# Side chains at the interface of a minibinder and phosphopantetheine adenylyltransferase

The target was phosphopantetheine adenylyltransferase from Allochromatium vinosum.

Target sequence: MRTVVYPGTFDPITNGHVDLIHRAARLFDRVVVAVAADTGKTPVFSTEERVELVRGSVAGDPNVEILPFEGLLVNFARTLGVSVIMRGLRAVSDFEYEFQLAGMNRRMAPDIETLFLTPAEQYAYISSSLVREIARLRGDVSTFVTPTVQAALRARFG

Starting binder sequence: SSEEEEAENRENRSIALELIELLGEKYGEESREKYLRFFEEAEAKGLTKEAAEKLLKEFTKRYLADDNF

Co-folded model of the target and the binder:
């Protein structure tokens, strides 16, 4: 059984994230979407809310599980018996820091590998930060997020 | 063994110093100075591995919060 962990803040989950999760669900027997509980800043949605928004956005993928995590990411992966961490790689500037993070994780936990997926072209410019900014201005986010997330953003910002 | 412990501490120190440099590059000199002081104090107490783990946790936490999607 091949399981992958996909960590992130998901505040909120976007159609870019959903695309990567669907593709991972086709490549692995099990995908664990690991929602960071310890974020270092105040998120728009609580950890419980972010978990539920992810769950509502990927309900069509039966082999996807959503769990919160805190603490060291490689220890969380080890707790699940998982040896593969997945990240999205959207831009060249992301590559430098993703490469460095992957390298440090490997040095700290050599039994854990990191792999990268690139976005489909239509999702390459989406980010949770962009979605939050548009939503705060009461703009239309319907093409960037699932209907569940759109409803939650309207409830939050009006 | 003592030799194995010393080699592990050297690797953890190397990891910690590289993470401190990355934190400084990405989040500014105040972050670098804060984490360097933290690491030096922890190292003096023989807590090199614990400090390296904490620095990796902090880098991961801050990096994931930047949200690339």
């Amino acid at each position: 059984m091949r399981t992958v962990v996909y960590p992130g803040t998901f505040d909120p989950i976007t159609n870019g994230h959903v695309d990567l999760i669907h593709r991972a669900a086709r490549l692995f027997d099990r995908v664990v979407v690991a929602v960071a509980a310890d974020t270092g800043k105040t998120p728009v949605f609580s950890t419980e809310e972010r978990v539920e928004l992810v769950r509502g956005s990927v309900a069509g993928d039966p082999n996807v599980e959503i769990l919160p995590f805190e603490g060291l990411l490689v220890n969380f992966a080890r707790t699940l018996g998982v040896s593969v961490i997945m990240r999205g790689l959207r831009a060249v500037s992301d590559f430098e820091y993703e490469f460095q993070l992957a390298g440090m994780n490997r040095r700290m936990a050599p039994d854990i590998e990191t792999l990268f997926l690139t976005p489909a072209e239509q999702y390459a410019y989406i980010s949770s930060s962009l979605v939050r900014e548009i939503a705060r201005l009461r703009g239309d986010v319907s093409t960037f997020v699932t209907p569940t997330v759109q409803a939650a953003l309207r409830a939050r910002f009006g | 063994s003592s030799e194995e412990e010393e080699a592990e501490n050297r690797e953890n120190r190397s990891i910690a110093l590289e993470l401190i440099e990355l934190l400084g590059e990405k989040y500014g000199e105040e972050s670098r100075e804060k984490y360097l002081r933290f690491f030096e104090e922890a190292e003096a107490k023989g807590l090199t591995k614990e400090a390296a783990e904490k620095l990796l946790k902090e880098f991961t936490k801050r990096y994931l919060a930047d949200d690339n999607f």

All structures here were computed rather than measured, so read every effect on binding as a prediction.

## The second helix

The first trial changed the binder's S to N at position 31, and basically this pushed predicted binding upward. Neither residue kept a steady contact with the target. Elsewhere, binder A65 lost its contact with target K41, and binder D67 its hydrogen bonds to target S128, none of which explained the gain. This design became the reference, our best so far.

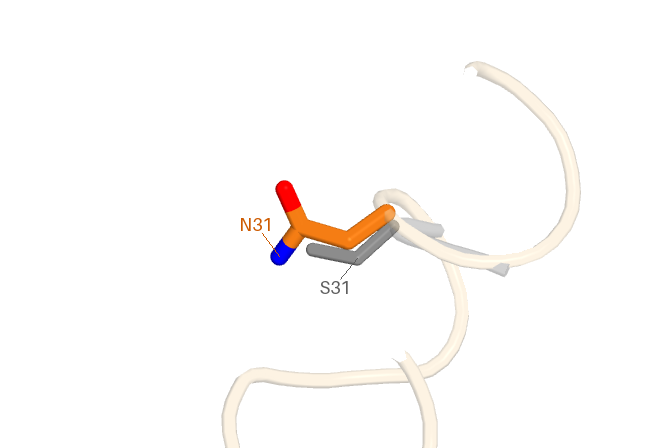
S to N at binder position 31, with no target residue near enough to draw; close-ups show the old side chain in gray, the new in orange and target residues in blue. These views use one predicted model apiece and draw its polar contacts as dashes; some don't hold up in repeat predictions, and the text doesn't count them.

## The third helix and the tail

Substituting A to F at position 52 likely made a far looser binder than the reference. The alanine, in the third helix, had only grazed target M108, and with phenylalanine the complex could not be placed reliably. Perhaps the ring had no room.

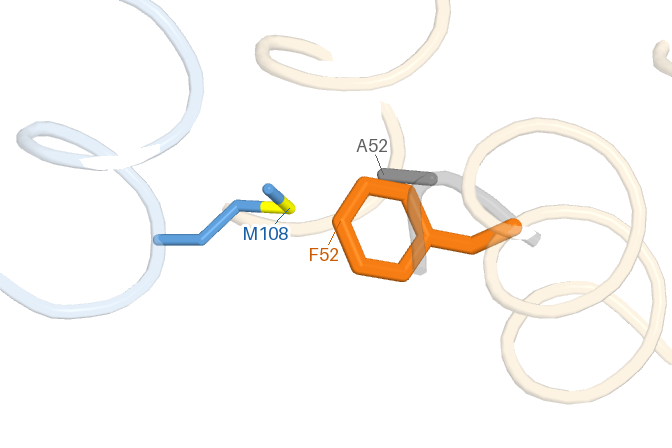
A to F at position 52, beside target M108.

After D to A at position 67, in the tail loop, the interface was plausibly about as stable as before. The aspartate had touched target S128 and formed a salt bridge with R132, while alanine merely brushed target R87 and E98. New contacts may have compensated, including a salt bridge from binder D66 to target K41. We kept the aspartate.

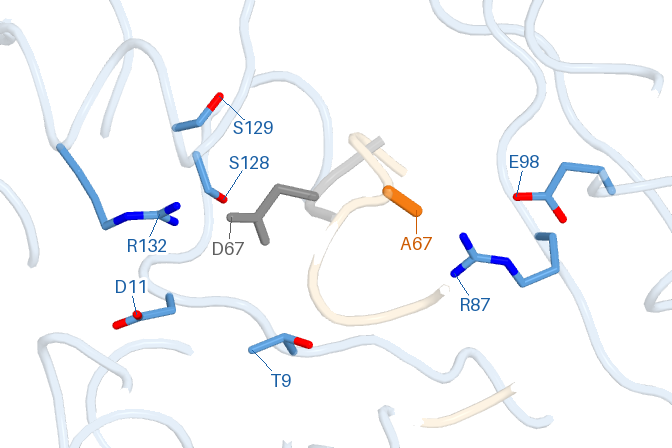
D to A at position 67, with target R87, E98, S128 and R132.

## Along the first and third helices

Against the reference, I to L at position 15 came out worse in the prediction. Isoleucine, in the first helix, had rested against target R107 and M108. Leucine kept both and also reached M104, so more contacts did not mean a better design. Side-chain shape may have mattered.

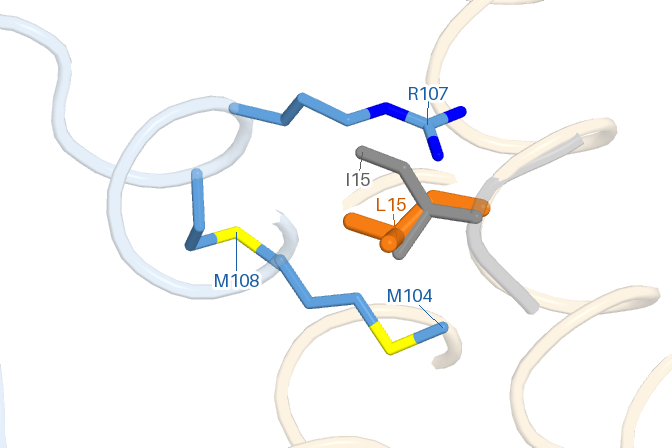
I to L at position 15, with target M104, R107 and M108.

When A to V at position 65 was modeled, the complex was destabilized. At the end of the third helix, alanine had lightly touched target T9 and T39, whereas valine pressed against T39 and K41. Its branched side chain may have crowded these target loops.

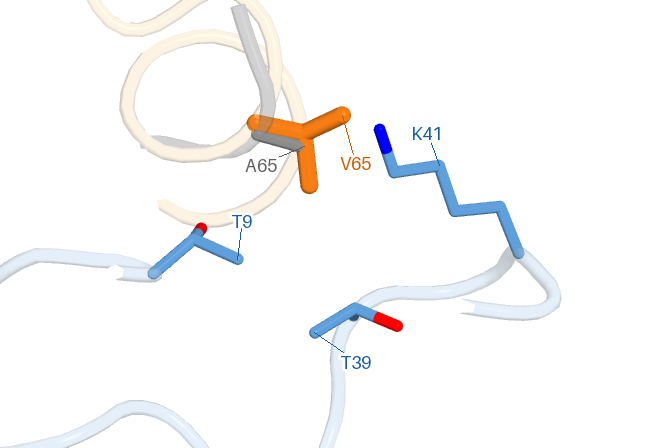
A to V at position 65, with target T9, T39 and K41.

The next substitution was S to A at position 14, and the predicted hold on the target loosened. This first-helix serine had hydrogen-bonded to target R107. Alanine, lacking the hydroxyl, made only glancing contact, which suggested that the bond was useful.

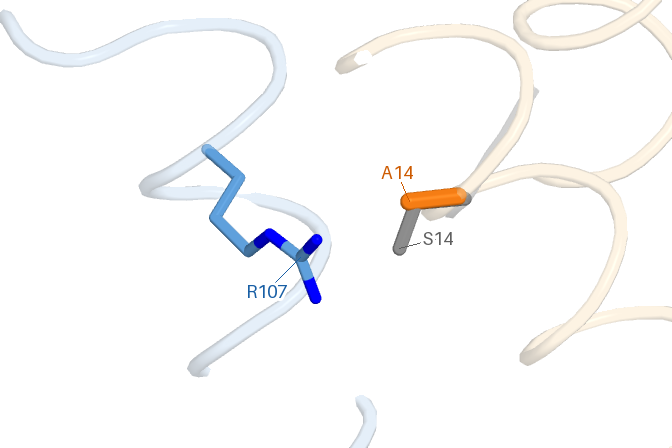
S to A at position 14, beside target R107.

Trying E to F at position 53 pushed predicted binding downward. Both side chains lay against target L72 and M108 from the third helix, and binder A52 now also met M108. An aromatic ring might seem suited to these hydrophobic partners, and the contacts left the decline unexplained.

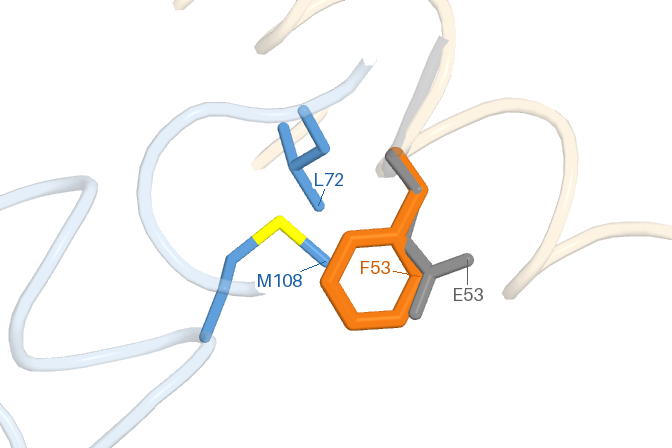
E to F at position 53, with target L72 and M108.

With L to R at position 22, the binder was expected to be far looser than the reference. From the first helix, leucine had nestled against target Y97 and Q100, but arginine kept only Q100. Binder K61 also lost its salt bridge to target D38. A long, charged side chain was probably a poor replacement for nonpolar contact with the tyrosine ring.

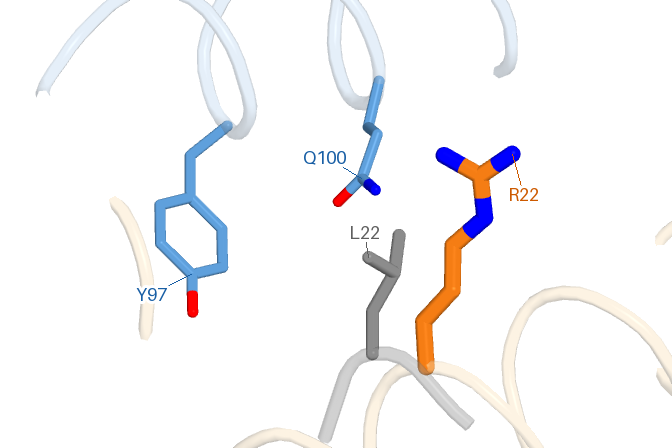
L to R at position 22, with target Y97 and Q100.

After L to E at position 56, the interface was plausibly much less stable. The third-helix leucine had sat against target L72 and M108. Glutamate still touched both, but neighboring binder E53 lost them. The likely cost was putting a carboxylate on a greasy patch, away from water and without a charged partner.

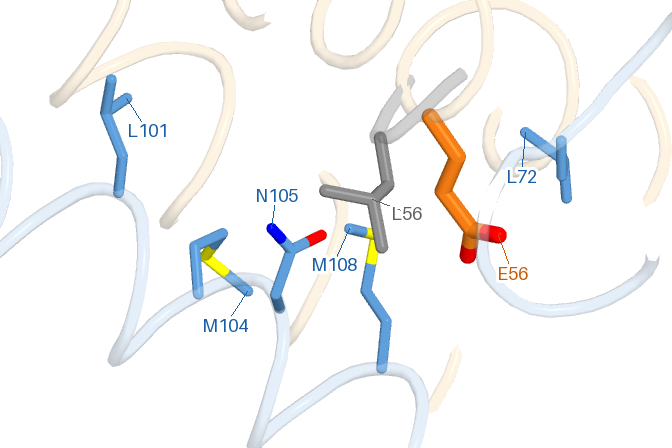
L to E at position 56, with target L72 and M108 among its neighbors.

Compared with the reference, K to E at position 26 was predicted to be far worse. Both residues contacted target Y97 from the first helix, but binder L22 lost its contact with that ring. The charge reversal may have been to blame, since lysine can interact favorably with an aromatic face and the target had acidic E96 and E98 close by.

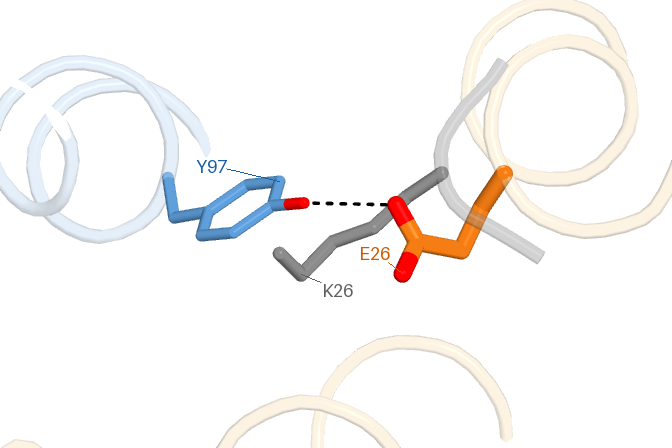
K to E at position 26, beside target Y97.

## The tail and the end of the third helix

Modeling D to H at position 67 destabilized the complex. Histidine gave up the aspartate's contact with target S128 and salt bridge to R132, and only skimmed target R87 and D94. Alanine had lost the same interactions at no clear cost, so the bulkier ring may have been the problem.

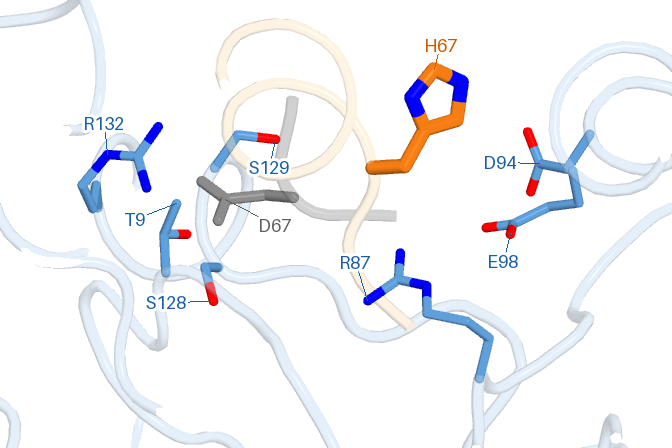
D to H at position 67, with target R87, D94, S128 and R132.

Then came K to N at position 61, which left the predicted hold about the same. Lysine had lain along target D38, T39 and G40, forming a salt bridge with D38. Asparagine touched only D38 and hydrogen-bonded to its backbone, apparently a fair exchange. The reference kept its lysine.

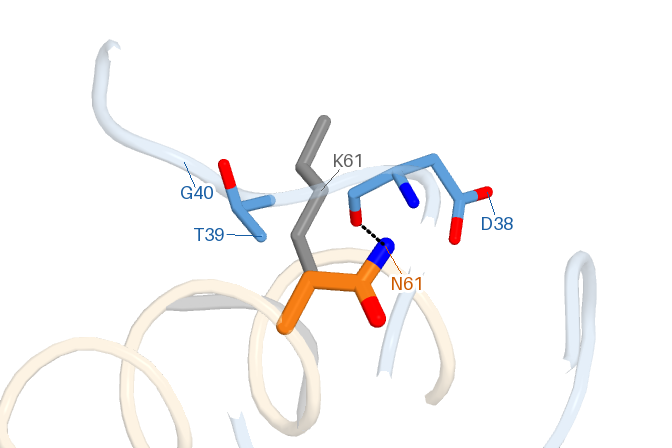
K to N at position 61, with target D38, T39 and G40.

Basically, Y to L at position 63 moved predicted binding upward. Tyrosine had contacted target Y97, E98 and L101, with a hydrogen bond to E98. Leucine dropped E98 but kept the other two, and binder F59 gained contact with Y97. Tidier hydrophobic packing may have outweighed the hydrogen bond. This design, which also carried N31, became the reference.

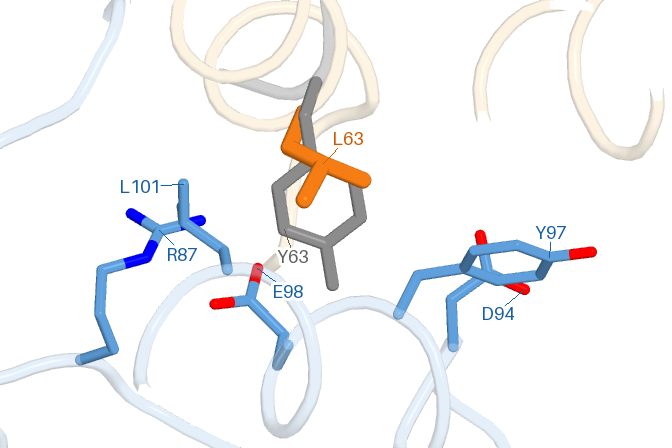
Y to L at position 63, with target Y97, E98 and L101.

## Across the three helices

Substituting R to K at position 37 likely made the binder neither tighter nor looser than the new reference. This second-helix position kept its positive charge and had no lasting target contact either way. Binder D67 gained a backbone hydrogen bond to target R90 without evident benefit, and the arginine stayed.

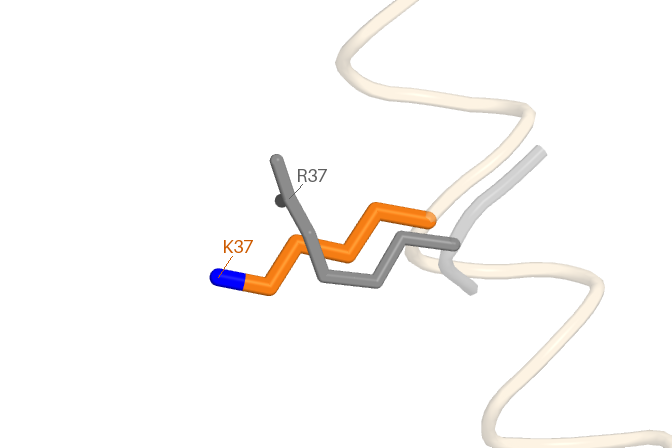
R to K at position 37, with no target residue near enough to draw.

After I to Q at position 15, the interface was plausibly less stable. Isoleucine had leaned on target R107 and M108. Glutamine instead touched M104 and hydrogen-bonded to R107, while binder S14 lost its own bond to that arginine. Since leucine had also fallen short, the site seemed to prefer isoleucine's particular shape as well as its nonpolar character.

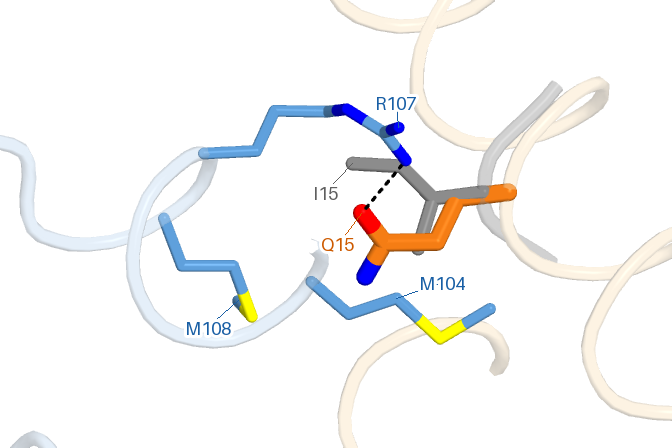
I to Q at position 15, with target M104, R107 and M108.

Set against the reference, L to D at position 64 was computed to be far worse. Late in the third helix, leucine had fitted against target P7, G8, F69 and R87, and its backbone had hydrogen-bonded to T9. Aspartate traded all this for a salt bridge with R87, and the binder's own F69 lost its backbone-to-backbone bond with target S128. The ion pair presumably could not repay the lost packing.

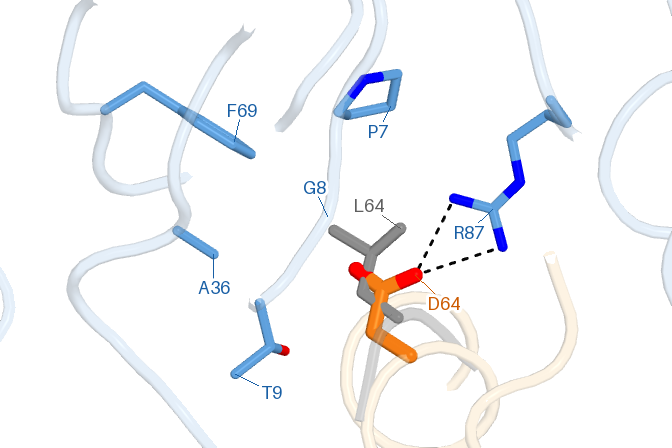
L to D at position 64, with target P7, G8, T9, F69 and R87.

When A to P at position 65 was modeled, the complex lost stability. Alanine's faint contacts with target T9 and T39 gave way to firmer contact with T9 alone. Proline, like valine, is larger than alanine and less comfortable within a helix, and either property could have contributed.

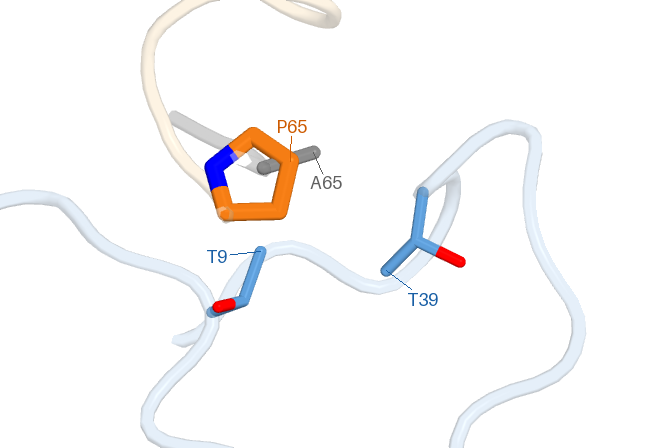
A to P at position 65, with target T9 and T39.

## The whole interface

The best design carried two substitutions, S to N at position 31 and Y to L at position 63. It was predicted to be far better than the start, and its modeled interface was confident.

Final binder sequence: SSEEEEAENRENRSIALELIELLGEKYGEENREKYLRFFEEAEAKGLTKEAAEKLLKEFTKRLLADDNF

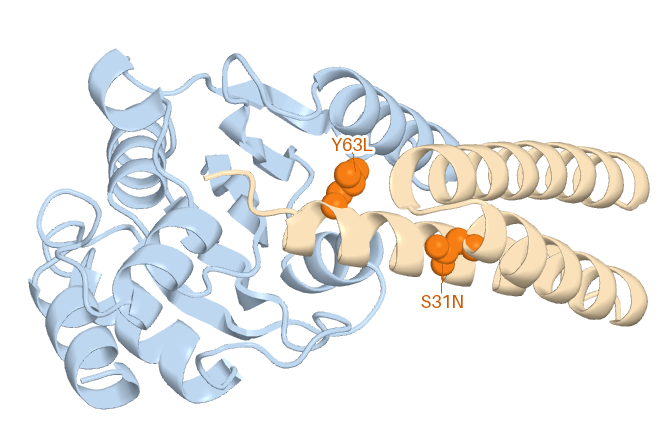
The final complex, with the target in pale blue, the binder in pale orange and the side chains that differ from the start as orange spheres.

So what did this target want? The predictions favored nonpolar side chains of the right shape: binder I15 against target R107 and M108, L22 and L63 against target Y97, L56 against target L72 and M108, and L64 beside target P7 and G8. Binder F59 and the terminal F69 also made hydrophobic contacts, though neither was varied.

Around these, the predictions favored the binder's S14 hydroxyl for target R107, lysine over glutamate at 26, glutamate over phenylalanine at 53, and small alanines at 52 and 65. Asparagine at 31 helped for reasons the contacts did not reveal. The salt bridges from binder positions 61 and 67 appeared replaceable, although histidine at 67 was disfavored.

Above all, the predictions argued against putting a charge in place of leucine at binder position 22, 56 or 64, reversing the charge at 26, or adding a large ring at 52.